The target sequence, from an Enterobacteriaceae pyruvate kinase and possibly just one domain of it: LPVSALTDKDRSDLDAALNAGVDWIAVSFVQRPEDVAEVKKIARGRASVMAKIEKPQAVARLGEIMEIADALMV

The starting nanobody (VHH): QVQLQESGGGLVQAGESLRLSCAASGGTFSTYTMGWFRQAPGKEREFVASISWNGALEYAMDFVKGRFTISRDNSKNTLYLQMNSLKPEDTAVYYCAAVKSRIPPVSESSFDYWGQGTQVTVSS

The two are predicted to dock like this:
Amino acid sequence: LPVSALTDKDRSDLDAALNAGVDWIAVSFVQRPEDVAEVKKIARGRASVMAKIEKPQAVARLGEIMEIADALMV
Amino acid sequence: QVQLQESGGGLVQAGESLRLSCAASGGTFSTYTMGWFRQAPGKEREFVASISWNGALEYAMDFVKGRFTISRDNSKNTLYLQMNSLKPEDTAVYYCAAVKSRIPPVSESSFDYWGQGTQVTVSS
Repeated sequence: LPVSALTDKDRSDLDAALNAGVDWIAVSFVQRPEDVAEVKKIARGRASVMAKIEKPQAVARLGEIMEIADALMV
Repeated sequence: QVQLQESGGGLVQAGESLRLSCAASGGTFSTYTMGWFRQAPGKEREFVASISWNGALEYAMDFVKGRFTISRDNSKNTLYLQMNSLKPEDTAVYYCAAVKSRIPPVSESSFDYWGQGTQVTVSS
């Protein structure tokens, strides 16, 4: 589920999960730094965000993703 | 209507690893977001980890920090929990759970379908 495809309901559900106190969100299929940035914005420090690097688009922009994510997984 | 069956539990010594499996049948597994919960003796059932239907988002609680990894294989209709560096406090019945939702929930009341559980006992 790319972050750019999140519906209003998806965002509300994500906010509810964060309020319940999860410590880490791992985001798979990251393509662009914006995919990670949107999750970080919603999280607002409530959880750390890990980006799973699987797509060639993400590899091409890895430096930008590394600046945003709290951790990476390959 | 999906049916869930856990396996892989057992008695292990502290520091060892176990991999739990949850086999799904009677529905389309790839449409379900999945989670693992556990219940220790005398305690409430507590969230361990959850993973979205396509694996894009995973959540985990801090108390399982880096030791437990949730994963799924939609081609085998199976959810996994890899548990490393087990401690006696991990002793519990472990339950898998499912719901049709795009975003994984963390509350047990948000999951519709439950397995019977598998016992994990970690001795010191």

The site on the target spans a helical face, including Asp10, Asp13, Leu14, Ala17 and Ala20, and a strand from Asp23 to Val27, with Ser28, Phe29 and Lys52 nearby. The nanobody lays CDR2 along the strand and CDR3 against the helix. Both chains are numbered sequentially, without an antibody numbering scheme, and every change is in the nanobody. All structures and effects here are computed predictions, and none has been confirmed by experiment.

The first step combines p.Leu57Asp and p.Arg102Gln. Leu57 in CDR2 rests on target Val27, while Arg102 in CDR3 touches target Leu1 and forms a salt bridge with Asp10. Predicted affinity is much lower, and no reliable binding pose emerges. Putting a charge beside valine and removing one beside aspartate could each be costly.

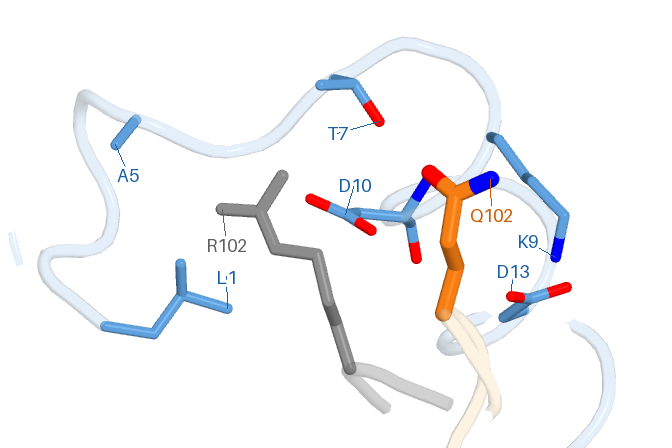
The p.Arg102Gln change overlaid on the earlier pose near target Asp10, with the old side chain gray, the new one orange and target residues blue. Only one of the repeated predictions is pictured each time, with dashes for its possible hydrogen bonds; the discussion ignores those that don't recur across predictions.

Next come p.Ser101Pro and p.Ile103Thr, both in CDR3. Ser101 grazes target Asp13, and Ile103 packs against target Asp10, Asp13 and Leu14. The modelled interface deteriorates sharply, leaving the placement uncertain. Proline may constrain the loop, or threonine may be too polar for the leucine contact.

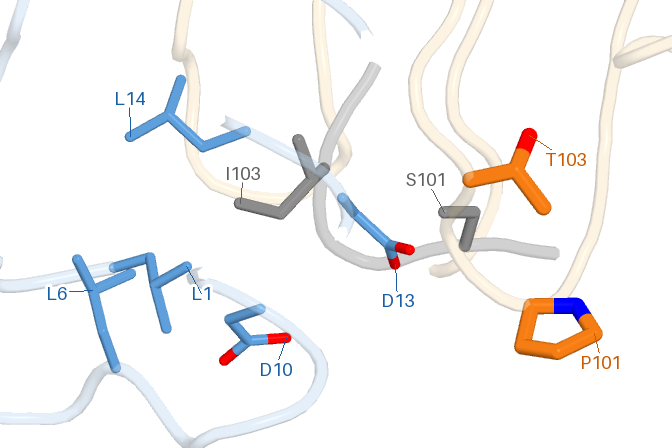
The p.Ile103Thr and p.Ser101Pro changes overlaid on the earlier pose beside target Asp10, Asp13 and Leu14.

The third step pairs p.Tyr59Arg with p.Arg102Asn. Tyr59 in CDR2 lies against hydrophobic target residues Leu14, Ala17, Val22 and Ile25, and Arg102 pairs with target Asp10. This combination is expected to reduce affinity. No dependable pose is found, although short, neutral asparagine could not keep the salt bridge.

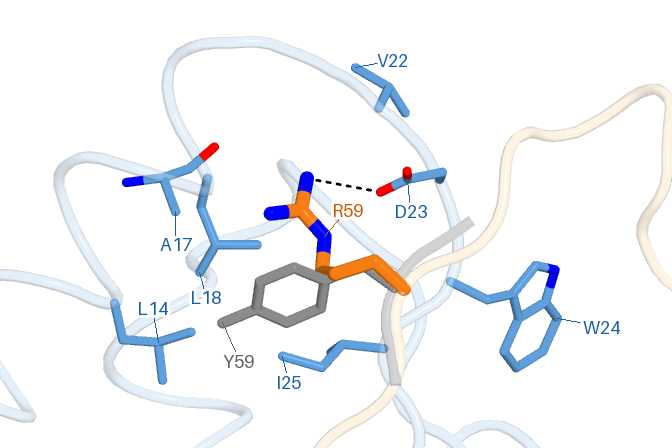
The p.Tyr59Arg change among target Leu14, Ala17, Val22 and Ile25.

The same p.Tyr59Arg is then tried with p.Ala56Leu. Ala56 touches target Leu1 and Phe29 and shares a backbone hydrogen bond with Ser28. Predicted affinity is about unchanged, so the starting design stays. Leu56 keeps that bond and meets target Pro2. Arg59 forms a salt bridge with target Asp23, bonds to the Ala17 backbone and packs on Leu18. However, the nanobody's Ala60 and Asp62 lose hydrogen bonds to target Asp23, and Asn54 leaves target Leu1, so gains and losses may cancel.

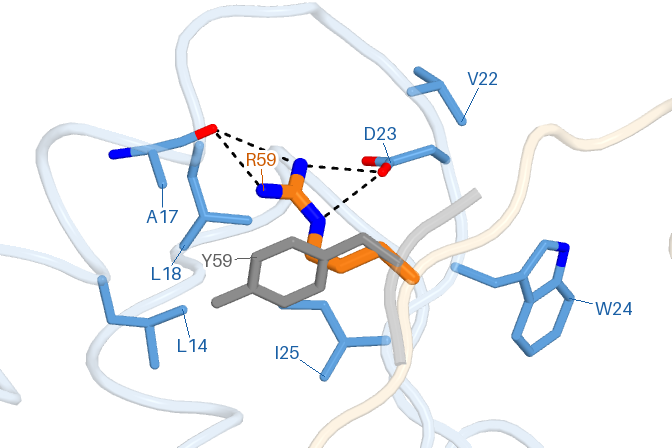
The p.Tyr59Arg change with target Ala17, Leu18 and Asp23.

The following step is p.Gly55Ser alone, at a CDR2 glycine whose backbone hydrogen-bonds to target Ser28. Predicted affinity is much higher, and this becomes the best design so far. Ser55 keeps the bond and packs on target Phe29, a contact that Ala56 gives up. A small side chain may fit this ring well while steadying a flexible loop.

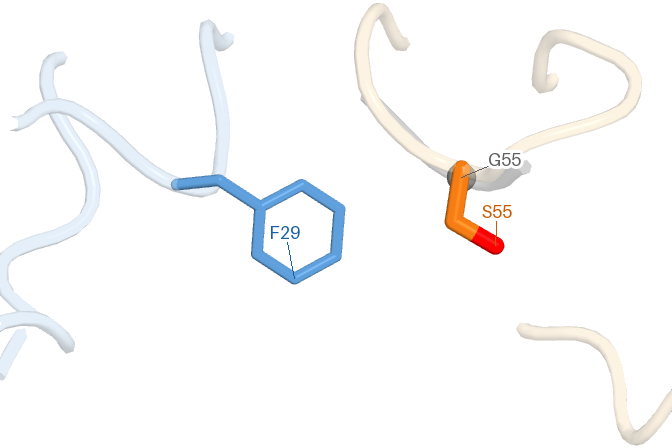
The p.Gly55Ser change beside target Phe29.

On this background, p.Glu58Asn is combined with p.Arg102Tyr. Glu58 in CDR2 pairs its backbone with target Ala26 and its charge with Lys52. Arg102 now bonds to the backbone of target Ala5 as well as bridging to Asp10. The pair is expected to reduce affinity greatly. The pose is unresolved, plausibly because neither replacement can form a salt bridge.

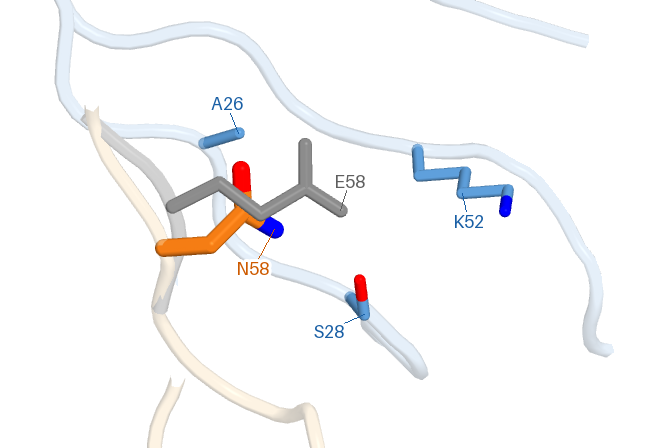
The p.Glu58Asn change near target Ala26, Ser28 and Lys52.

With p.Ile103Trp, an indole ring replaces the isoleucine lying on target Asp10, Asp13 and Leu14. The modelled interface deteriorates severely, and the nanobody cannot be placed with confidence. Tryptophan is probably too bulky for this spot on the helix.

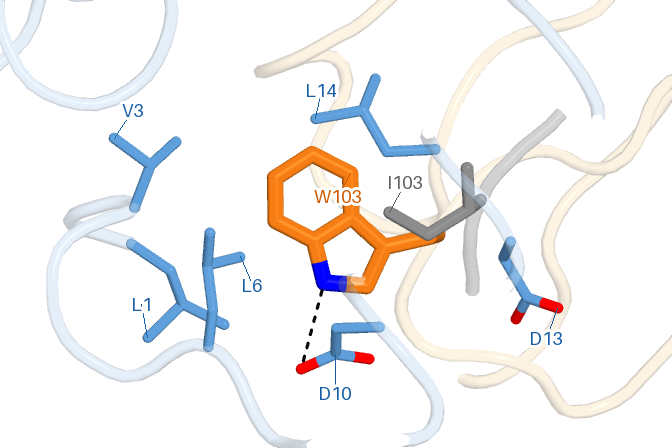
The p.Ile103Trp change near target Leu6, Asp10, Asp13 and Leu14.

Back in CDR2, p.Leu57Tyr replaces a leucine that only brushes target Ile25, Ala26 and Val27 in the best design so far. Predicted affinity is far lower. The tyrosine also reaches target Val3 and Val39, but all its contacts are light. Meanwhile, Asp62 loses a hydrogen bond to target Trp24, and Val106 leaves target Ala20, suggesting that the ring shifts the nanobody.

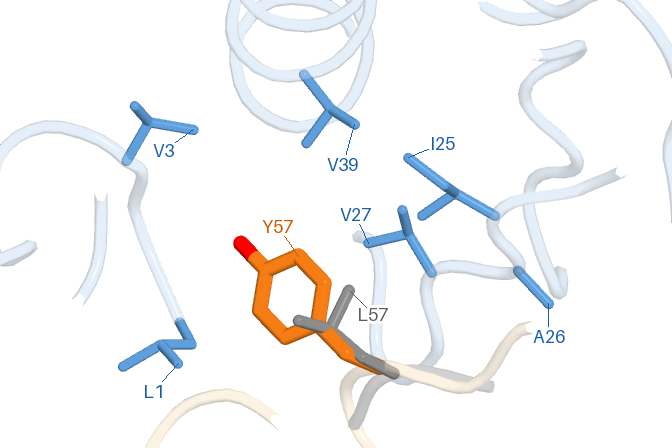
The p.Leu57Tyr change near target Val3, Ile25, Val27 and Val39.

The next step joins p.Tyr59Asn and p.Ile103Phe, whose original residues both pack on target Leu14. Together they are expected to reduce affinity substantially, and no credible pose results. Phenylalanine may crowd the helix, or asparagine may sit poorly among hydrophobic neighbours.

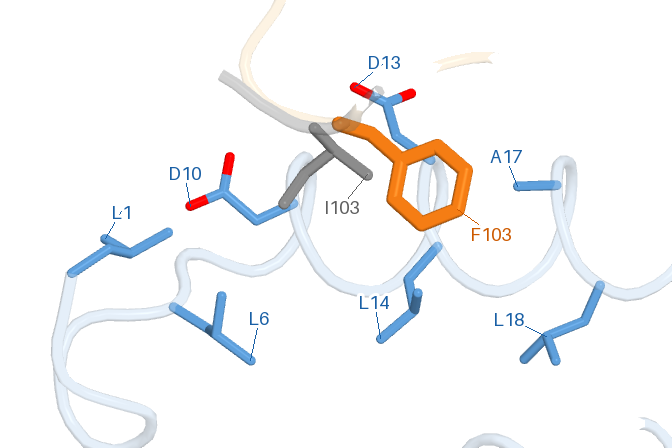
The p.Ile103Phe change overlaid on the earlier pose beside target Asp10, Asp13 and Leu14.

Then p.Glu58Met puts a neutral side chain of similar length in place of the glutamate paired with target Lys52. The modelled interface deteriorates markedly. Met58 keeps the backbone bond to target Ala26 and packs on it, and Arg102 gains a contact with target Leu1. The salt bridge is gone, however, which suggests that charge matters more here than extra packing.

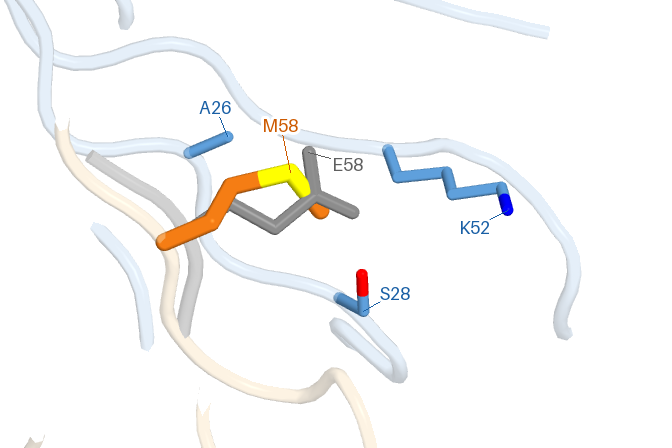
The p.Glu58Met change near target Ala26, Ser28 and Lys52.

Two CDR2 changes follow, p.Leu57Ile and p.Tyr59His, at the leucine skimming the target strand and the tyrosine covering the hydrophobic patch. Predicted affinity is much lower, with no trustworthy pose. Isoleucine branches closer to the backbone and histidine brings a polar ring, but their effects cannot be separated.

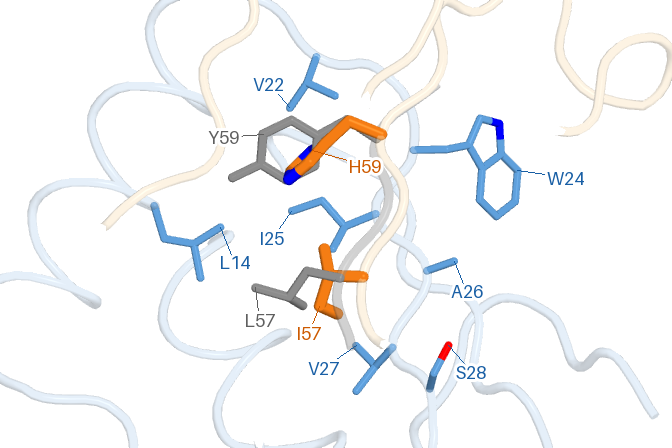
The p.Tyr59His and p.Leu57Ile changes overlaid on the earlier pose near target Leu14, Val22, Ile25 and Val27.

In the twelfth step, p.Tyr59Ala removes the ring that packs on target Leu14, Ala17, Val22 and Ile25. The modelled interface improves, giving a new best design so far. Ala59 makes only glancing contact with target Val22, Trp24 and Ile25, so added packing does not explain the gain. A small residue may let the surrounding backbone settle more comfortably against the strand.

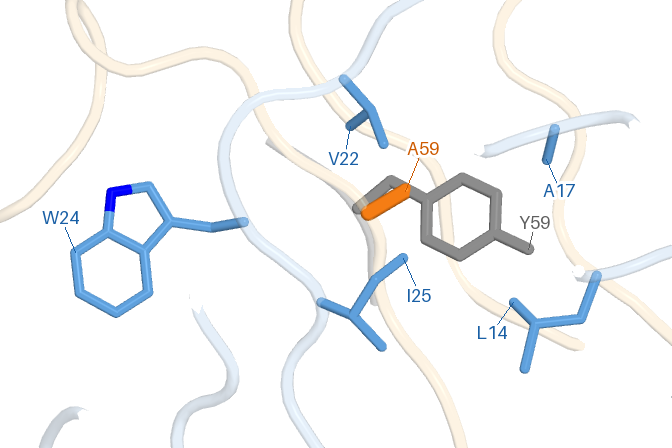
The p.Tyr59Ala change among target Leu14, Ala17, Val22, Trp24 and Ile25.

With Ala59 carried forward, p.Arg102Thr replaces the arginine that packs and pairs with target Asp10. Predicted affinity is far lower, and the pose becomes uncertain. Since this change is made alone, it points to Arg102 as an anchor, probably through its reach and positive charge.

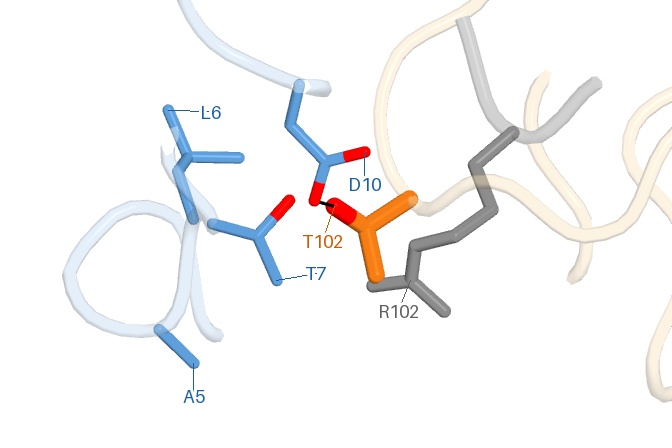
The p.Arg102Thr change near target Ala5, Thr7 and Asp10.

Next, p.Ala56Ser accompanies p.Ile103Val. Here Ala56 bonds to the backbone of target Ser28 and again touches Phe29, while Ile103 lies on the helix. The pair is expected to enhance affinity, and both changes are kept. Ser56 retains the backbone bond but loses the Phe29 contact. Val103 preserves the packing on target Asp10, Asp13 and Leu14, and framework Met61 gains contact with target Val22. The fit may be closer, though neither change can be credited alone.

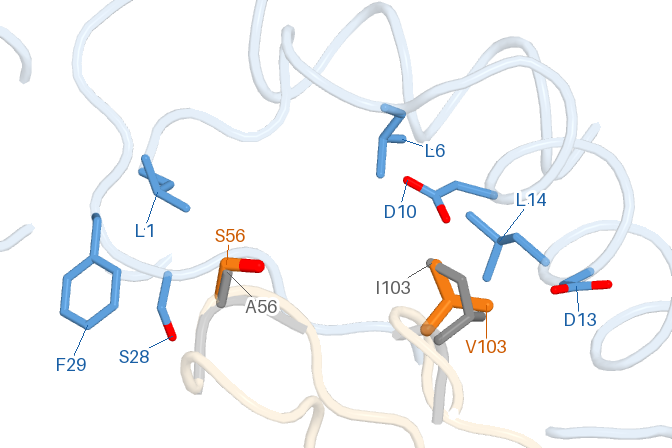
The p.Ile103Val and p.Ala56Ser changes with target Asp10, Asp13, Leu14, Ser28 and Phe29.

The reversal p.Ala59Tyr then restores tyrosine where alanine lightly touches target Val22, Trp24 and Ile25. The modelled interface deteriorates strongly, so alanine stays. Tyr59 recovers its packing on target Leu14, Ala17, Val22 and Ile25, showing that more contact need not mean higher predicted affinity. Its bulk may strain the fit.

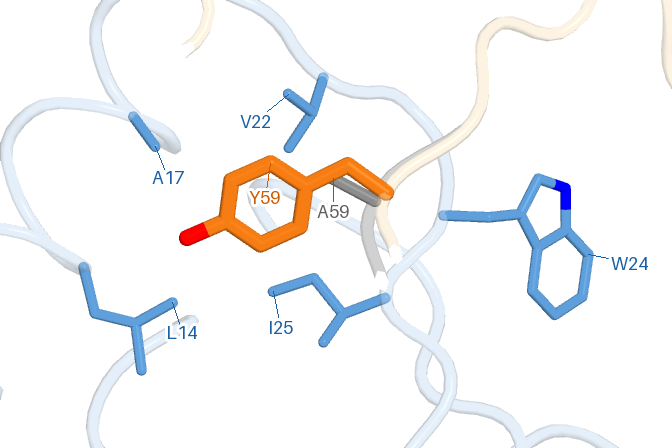
The p.Ala59Tyr change among target Leu14, Ala17, Val22 and Ile25.

In CDR3, p.Pro105Ala and p.Ser107Ala replace residues that graze target Ala17 and Ala20, respectively. Predicted affinity is higher, and both are adopted. The alanines make the same light contacts, while Ser101 gains a hydrogen bond to target Asp13 and Trp53 loses touch with target Leu1. The benefit may come from a small adjustment of the loop, with each change's share unknown.

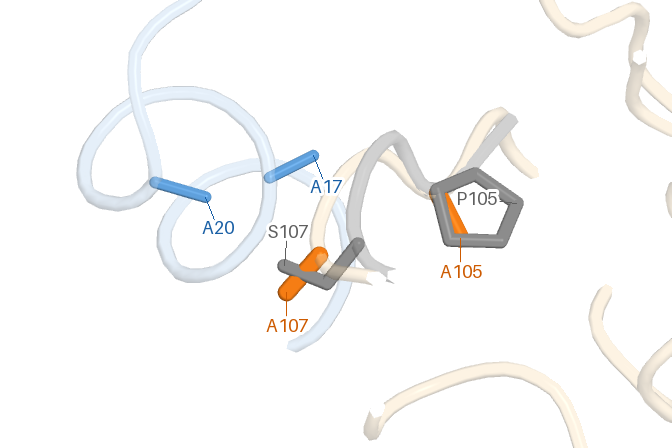
The p.Pro105Ala and p.Ser107Ala changes beside target Ala17 and Ala20.

This is the best design overall, with a confidently modelled interface and much higher predicted affinity than the start. It carries p.Gly55Ser, p.Ala56Ser, p.Tyr59Ala, p.Ile103Val, p.Pro105Ala and p.Ser107Ala.

Its sequence is: QVQLQESGGGLVQAGESLRLSCAASGGTFSTYTMGWFRQAPGKEREFVASISWNSSLEAAMDFVKGRFTISRDNSKNTLYLQMNSLKPEDTAVYYCAAVKSRVPAVAESSFDYWGQGTQVTVSS

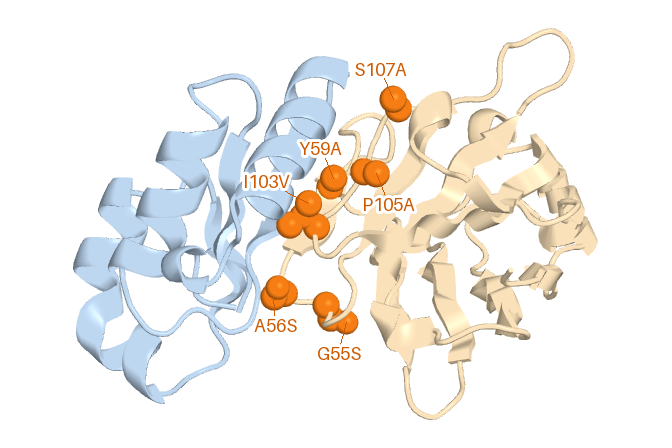
The whole final complex, with the target pale blue, the nanobody pale orange and side chains that differ from the start as orange spheres.

For this target, the predictions favor a binder with two charged anchors: Glu58 facing target Lys52, and Arg102 facing target Asp10. Between them, backbone hydrogen bonds from nanobody positions 55, 56, 58, 60 and 62 follow the target chain from Ser28 to Asp23. Small side chains suit the CDR2 contacts, particularly serine at 55 against target Phe29 and alanine at 59, with leucine retained at 57. On the target helix, the predictions favor compact hydrophobic residues at 103 and 106, alongside the alanine pair at 105 and 107 and a serine at 101 that can bond to target Asp13. They argue against neutralizing either anchor and against aromatic rings at 57, 59 or 103, even where a ring adds contacts.